Side-chain changes in a minibinder directed at a BACON domain-containing protein

The target is a BACON domain-containing protein from Bacteroidota, or possibly one domain of it.

Target sequence: MKTRTKLKIIGFLLVLTSSISCSESDQPIGKWDDNIKLSQKEVQLCVDNDSIVIITEGSWWWIDGIYLNGSSSFDRNEIDTTAENFIIDEIEYRIERKNATEIYIEMAKNETGIERKLMIALQAGNYFDSITVSQSSN

Starting binder sequence: SLRKIYFNMDRFYPLVRRKVEKGEANMEMIKKFLEDIKEQLEPYLDESPEIKEIYELLEEAIESDDPDEILELMEEMLPIFEEILKSQ

A model of the two together, with the target as the first chain:
């Protein structure tokens, strides 16, 4: 009795897992290969005014959102982030795209007393990626 | 949602335009994007005849081998899509 019950459960689970993994991975609607290829995705900056340059291999991306400590910080309607060159200049940060494949990110001195996290959401067709910039406190 | 689909198309169009102007169009990527948009619209086809019109324009663009024709079709779709969103 125990042996028949275990066989049913094992057979049932194997059939379900095999069916699921075979049929759903071959049509990745909304899942694209990485066509941005960021040189760096996680950045640590000092508490003082500090900056970094990030390079992309792809040029078909735009910025979909910018979040400072989880709060949306950017109005998409003011700047065309599909352009090869643009400047987003805010009190806390500056982001520049140069020649489509260079991203300059600058953080102003952090006077808040807590770590600041700037997250830049990128999109290229139906591929999604992000850059996270952490700036130390004090 | 229809707003997100429109937003993605409105952003993708200027990229396509610049790439075509430079002679750097990636037709496989462009058509893959248009196919994705077409598929995302399928649940909405019964909501209005304007959505069906966009769908047909997408089909025509996907079948085209002419990047300039694809751009013209995308330019035609965007105002129709904007009118749908205003009437929502």
């Amino acid at each position: 009795m125990k042996t028949r019950t275990k066989l049913k459960i094992i057979g049932f689970l194997l059939v379900l897992t095999s069916s699921i993994s075979c049929s759903e991975s071959d049509q990745p609607i909304g899942k694209w290969d990485d066509n941005i290829k960021l040189s760096q995705k996680e950045v640590q900056l000092c508490v003082d005014n500090d900056s970094i340059v990030i390079i992309t291999e792809g040029s078909w991306w735009w910025i979909d959102g910018i979040y400072l400590n989880g709060s949306s910080s950017f109005d998409r309607n003011e700047i065309d982030t599909t352009a090869e060159n643009f400047i987003i200049d805010e009190i806390e940060y500056r982001i520049e795209r140069k020649n489509a494949t260079e991203i300059y990110i600058e953080m102003a001195k952090n006077e808040t007393g807590i770590e600041r996290k700037l997250m830049i959401a990128l999109q290229a067709g139906n591929y999604f990626d992000s850059i996270t910039v952490s700036q130390s406190s004090n | 949602s229809l707003r997100k689909i429109y937003f993605n198309m409105d952003r993708f169009y200027p990229l396509v335009r610049r790439k075509v102007e430079k002679g750097e169009a990636n037709m496989e990527m462009i058509k893959k994007f248009l196919e994705d948009i077409k598929e995302q619209l399928e649940p909405y086809l019964d909501e209005s005849p304007e959505i069906k019109e966009i769908y047909e324009l997408l089909e025509e663009a996907i079948e085209s081998d002419d990047p300039d024709e694809i751009l013209e079709l995308m330019e035609e779709m965007l105002p129709i899509f904007e009118e749908i969103l205003k009437s929502q």

All structures and binding outcomes below come from computational prediction, not from measurement.

Trial 1. The binder changes N8->S and F12->V have a strongly unfavorable predicted effect on binding. In the starting design, both sit on the first helix, where N8 hydrogen-bonds to target Q123 and F12 lies against target W60. The variant has no reliable pose, perhaps because the smaller side chains fall short of these partners. The starting design remains the working design.

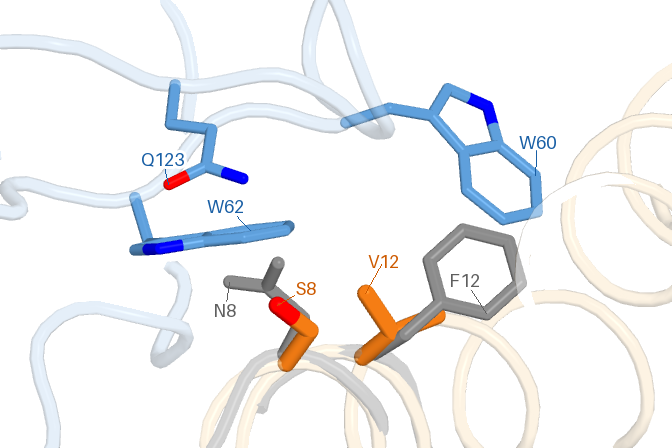
F12->V and N8->S, overlaid on the earlier pose near target W60, W62 and Q123, with old side chains gray, new ones orange and target residues blue. The close-ups each come from a single predicted structure, whose polar contacts are dashed; the text follows the consensus of the predictions, so the two can differ.

Trial 2. The model suggests that R11->A with E63->A leaves affinity lower than before. Binder R11 reaches target W62, R76 and T82, whereas alanine keeps only W62. Binder position 63, on the third helix, has no steady target contact in either form. The lost reach probably outweighs any relief from separating the two positively charged arginines. Neither change is kept.

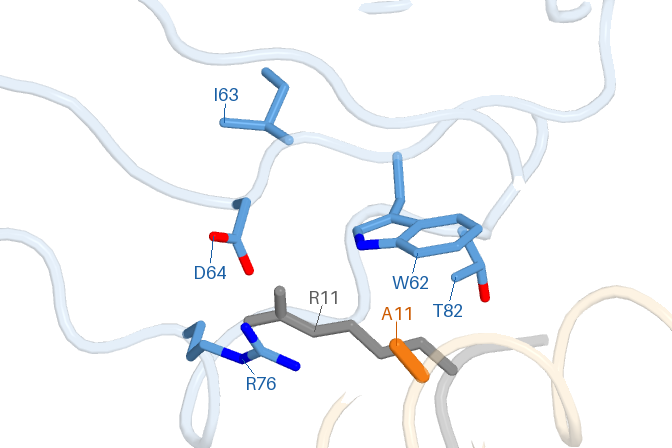
R11->A with target W62, I63, D64, R76 and T82.

Trial 3. Once K19->E and K32->H are introduced, the predicted interaction weakens sharply, and the pair is dropped. Binder K19 hydrogen-bonds to target S59 and rests on W60, while binder K32, on the second helix, rests on target W32. Lysine's long chain and positive tip suit tryptophan rings, which may explain the loss, but the variant cannot be placed with confidence.

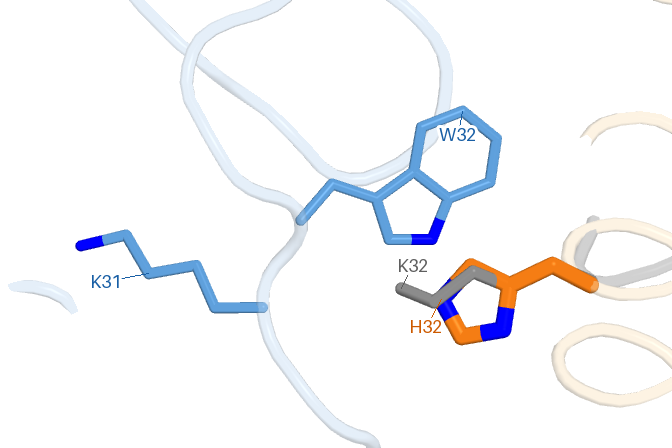
K32->H beside target K31 and W32.

Trial 4. It seems that R18->E with N26->H is highly unfavorable to predicted binding. Binder R18 hydrogen-bonds to target T82, including its backbone, and binder loop residue N26 touches target W60. No dependable pose emerges. Glutamate cannot donate arginine's hydrogen bonds and may be repelled by target D80 and E84 nearby. The working design stands.

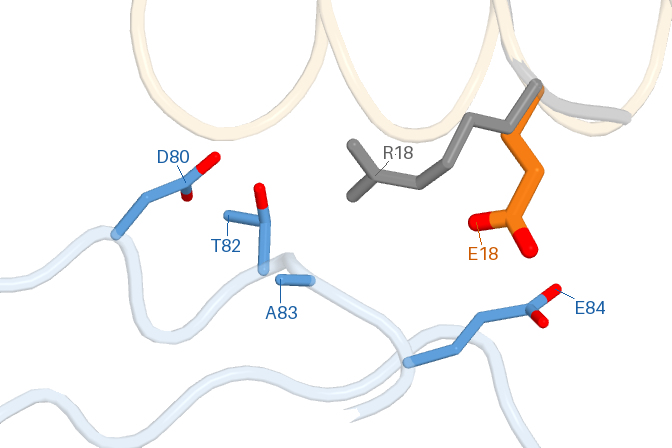
R18->E, overlaid on the earlier pose, with target D80, T82, A83 and E84.

Trial 5. With P14->I, R18->K and E24->R installed, the design is expected to be a far inferior binder. Binder K18 keeps a hydrogen bond to target T82 and gains a salt bridge to D80, while binder R24 pairs with target E84. However, the bond to the T82 backbone disappears, I14 only grazes the threonine that proline sat against, and second-helix contacts with target N35 and I29 lapse. The new charge pairs apparently do not compensate, and the set is discarded.

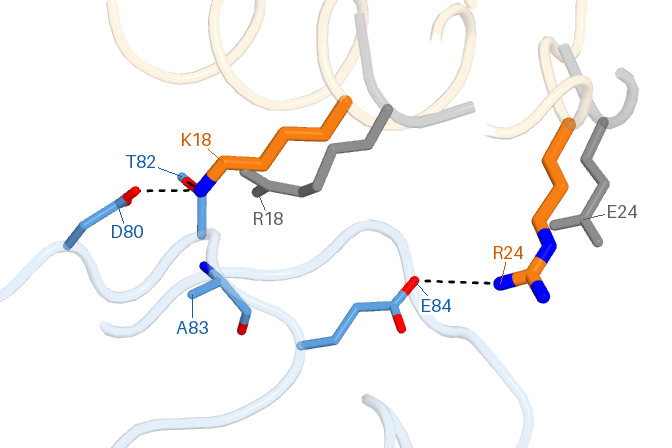
R18->K and E24->R with target D80, T82, A83 and E84.

Trial 6. The prediction for K4->L with R18->K is that binding is far down, so neither is retained. No convincing pose is found. Binder K4 has no steady target contact, which directs suspicion at position 18. Positive charge alone may be insufficient there, since lysine lacks arginine's broad hydrogen-bonding head.

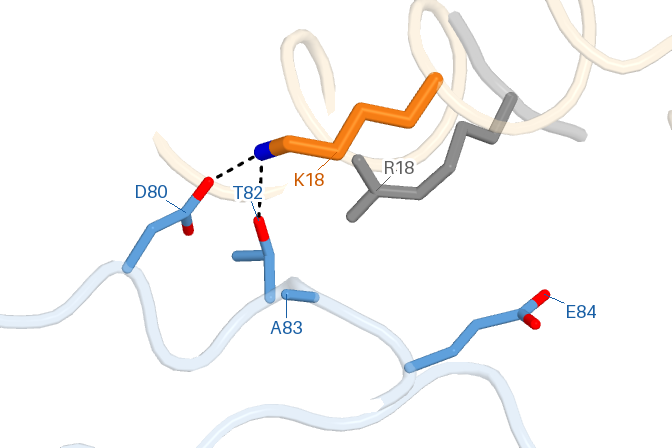
R18->K with target D80, T82, A83 and E84.

Trial 7. R18->N with E39->D has an unfavorable predicted effect on binding. Binder N18 hydrogen-bonds to target E84 but gives up the bonds to T82. On the second helix, binder D39 touches target I29 just as glutamate does. Losing the hold on T82 is the likelier cause, and the working design is unchanged.

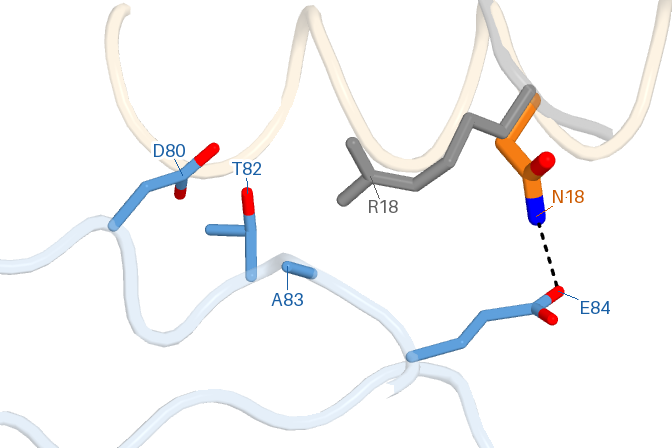
R18->N with target D80, T82, A83 and E84.

Trial 8. The model suggests that F7->D with K22->E leaves affinity much lower than before. Binder F7 lies against target R76, a contact that aspartate fails to keep despite its complementary charge. At binder position 22, a salt bridge with target E84 becomes a meeting of negative charges. Binder R18 also loses a hydrogen bond to target T82. Either change could be costly, and both are dropped.

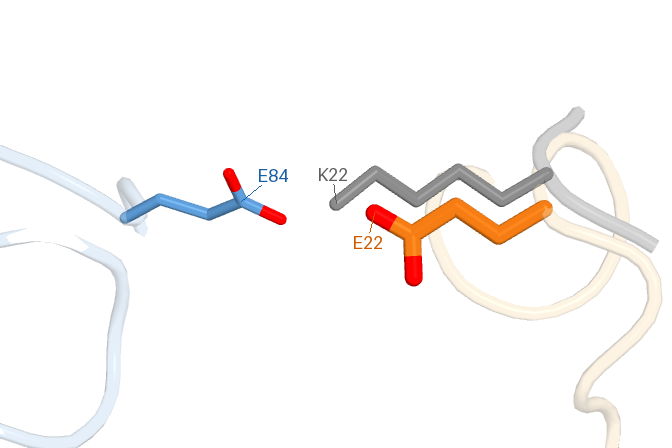
K22->E beside target E84.

Trial 9. Once R18->E and K19->W are introduced, the modelled interaction weakens greatly, and no trustworthy pose remains. These first-helix neighbors normally hydrogen-bond to target T82 and S59, respectively. Glutamate again brings negative charge toward an acidic loop, and tryptophan may be too bulky for lysine's place beside target W60. Neither is adopted.

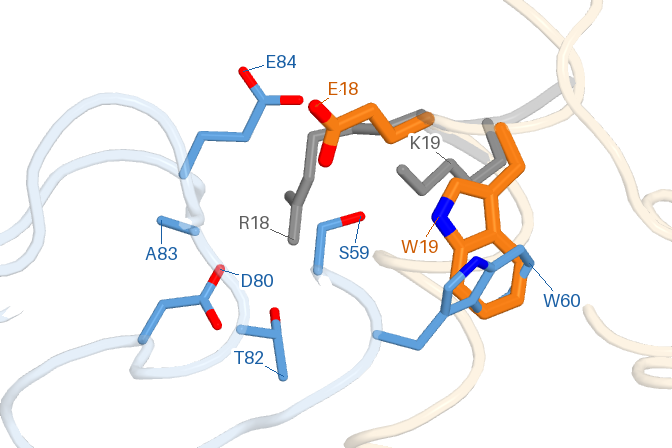
R18->E and K19->W, overlaid on the earlier pose, with target S59, W60, D80, T82, A83 and E84.

Trial 10. It seems that F7->M, R11->K and K32->Y together are about neutral for predicted binding. Binder M7 still meets target R76, and binder Y32 still meets target W32. Binder K11 keeps target W62 and T82 while moving clear of R76. Elsewhere, binder D36 trades its hydrogen bond to target W32 for contact with N126, and binder E39 leaves target I29. Gains and losses may cancel, and the working design stays.

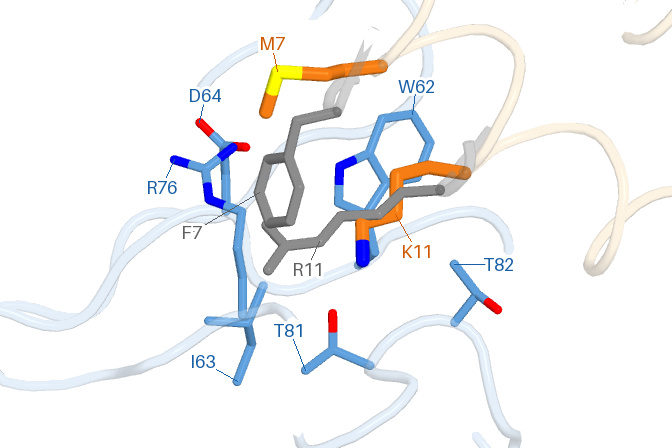
R11->K and F7->M with target W62, D64, R76 and T82.

Trial 11. With R11->M, K19->R and I30->E installed, the design is predicted to be a much poorer binder and is set aside. Binder I30, on the second helix, normally joins K19 against target W60, and a carboxylate is a poor substitute on an aromatic face. Without a reliable pose, however, its role cannot be separated from those of the first-helix changes.

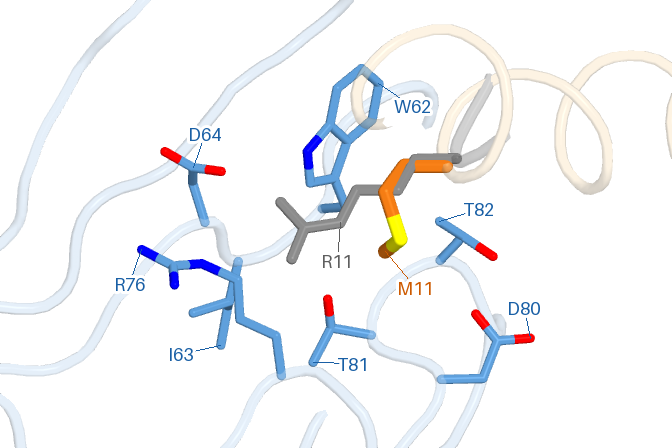
R11->M, overlaid on the earlier pose, with target W62, R76, T82 and neighboring residues.

Trial 12. For F7->L with M29->A, predicted binding is steeply down, and both are rejected. Binder M29 spans target W32, N35 and W60 from the second helix, which alanine is probably too short to do. Leucine may also fit target R76 less well than phenylalanine, though the pose is too uncertain to tell.

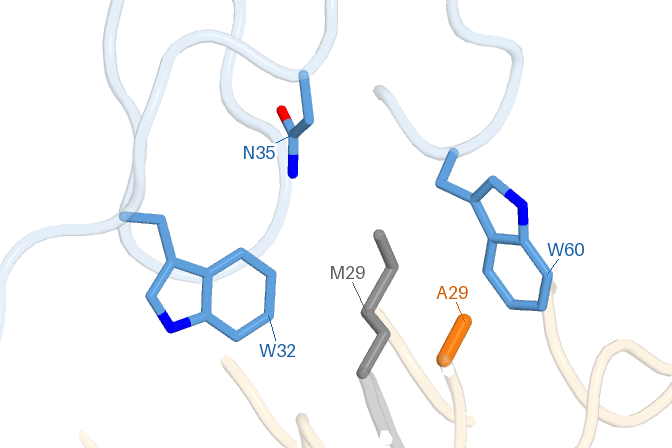
M29->A with target W32, N35 and W60.

Trial 13. R11->K with E59->K has a favorable predicted effect on binding. Binder K11 preserves the contacts with target W62 and T82 without crowding the positive charge of R76. Binder position 59, on the third helix, has no steady target contact before or after, and binder M29 slips from target N35. Reduced repulsion is a plausible cause, although R11->K brings no net gain alongside other changes in trial 10. Both changes enter the working design.

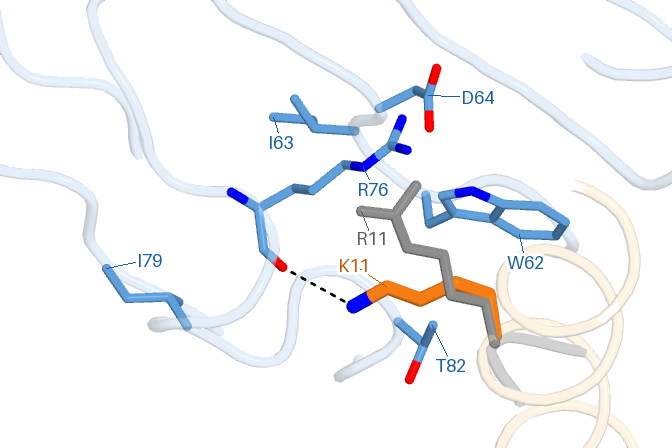
R11->K with target W62, D64, R76 and T82.

Trial 14. The model suggests that F7->I with K11->A leaves affinity far lower than before. Binder I7 scarcely reaches target R76, and A11 keeps W62 but loses T82. The pose shifts, bringing binder R18 to target D80 and A83. As in trial 2, alanine appears too short for position 11. Neither change is carried forward.

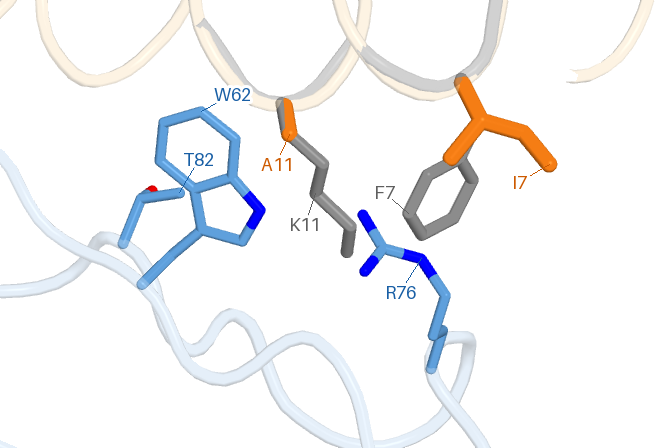
K11->A and F7->I with target W62, R76 and T82, the old binder overlaid on the new pose.

Trial 15. Once L15->E and M29->R are introduced, the computed interaction weakens severely, leaving no credible pose. Binder L15 sits among target W60, W62 and T82, and binder M29 lies against target W32 and W60. Placing charges at these nonpolar contacts probably costs both packing and favorable contact with water. The working design is retained.

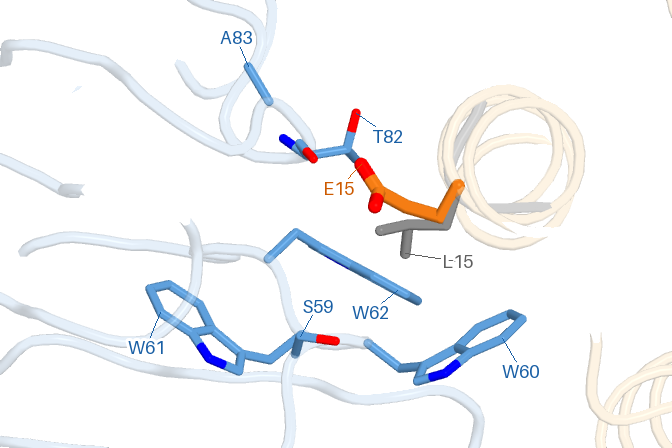
L15->E, overlaid on the earlier pose, with target W60, W62, T82 and neighboring residues.

Trial 16. It seems that L15->I with E35->R is highly favorable to predicted binding. Binder I15 touches the same target residues as leucine, while position 35, on the second helix, has no steady contact either way. Binder R18 gains a salt bridge with target E84, and binder N26 settles against target W60. Isoleucine's branching may seat the helix better, but the contacts do not fully explain so large a gain or assign it to one change. Both join the working design.

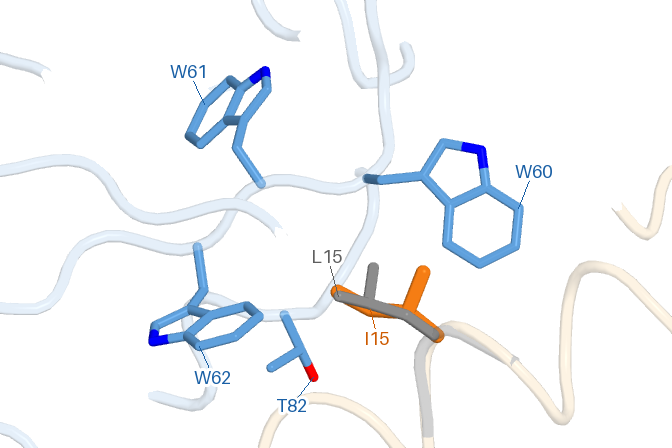
L15->I with target W60, W61, W62 and T82, the old binder overlaid on the new pose.

Trial 17. With F7->Y and M29->K installed, the design is expected to be an inferior binder. Binder Y7 keeps target R76 and adds hydrogen bonds to W62 and D64. Binder K29, however, holds only target W60, losing methionine's contacts with W32 and N35, and the pose shifts. That loss seems to outweigh the new bonds, and the pair is not kept.

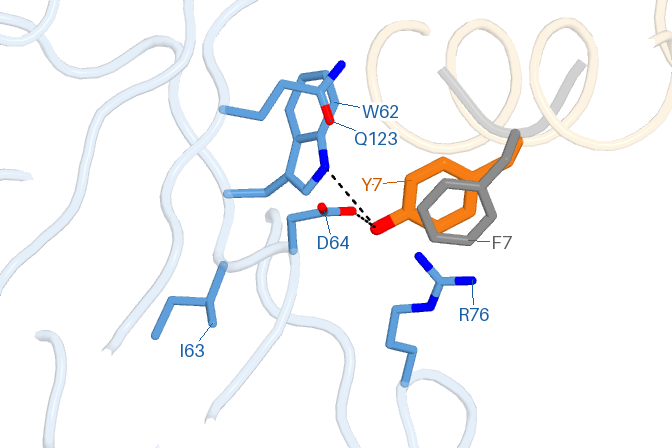
F7->Y with target W62, D64, R76 and Q123.

Trial 18. For F7->Y, N8->Q and I37->E, predicted binding is up. Binder Y7 again hydrogen-bonds to target W62 and D64 and lies against R76, now with binder M29 intact. Binder Q8 gives up the hydrogen bond to target Q123, and position 37 has no steady target contact before or after. A repulsive approach of binder K4 to target R76 also disappears. Tyrosine is the likeliest contributor, though it is never tested alone. All three changes enter the working design.

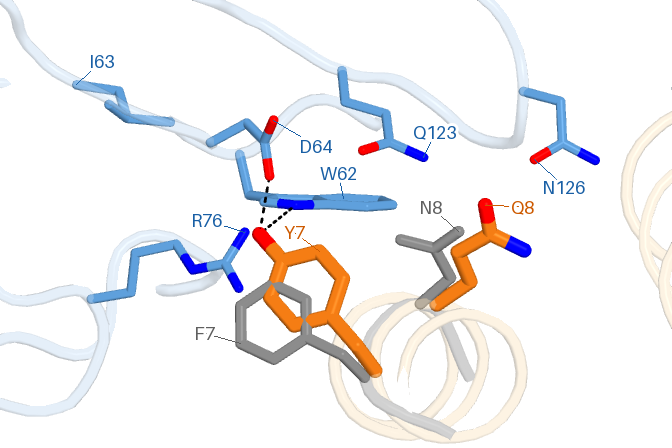
F7->Y and N8->Q with target W62, D64, R76, Q123 and N126, the old binder overlaid on the new pose.

The best design overall is that of trial 18, which carries F7->Y, N8->Q, R11->K, L15->I, E35->R, I37->E and E59->K. It has a confidently modelled interface and is predicted to bind far better than the starting design.

Final binder sequence: SLRKIYYQMDKFYPIVRRKVEKGEANMEMIKKFLRDEKEQLEPYLDESPEIKEIYELLKEAIESDDPDEILELMEEMLPIFEEILKSQ

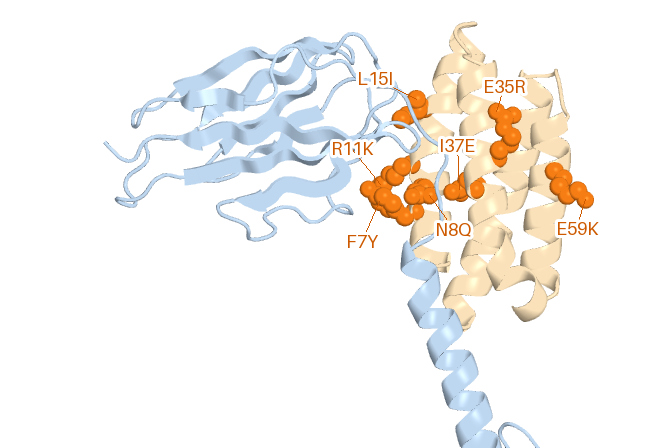
The final complex, with the target pale blue, the binder pale orange and side chains that differ from the start as orange spheres.

The predictions favor a binder that covers the target's tryptophans with nonpolar side chains. Binder F12, I15, M29 and I30 gather around target W60, with I15 also reaching W62, while M29 and F33 cover W32. Around these, binder K19 hydrogen-bonds to target S59, and binder K32 and D36 hydrogen-bond to the target loop around W32.

Near target W62, D64 and R76, the predictions favor tyrosine at binder position 7, offering both a ring and a hydroxyl, and lysine at 11, offering reach without crowding R76. The target loop bearing T82 and E84 is best met by arginine at binder position 18 and a positive charge at 22.

Because the changes come in groups, these preferences remain inferences. The predictions argue against replacing binder R18 or K19, shortening position 11 to alanine, presenting acids to target E84, and putting charged or much smaller side chains at binder positions 12, 15, 29 and 30.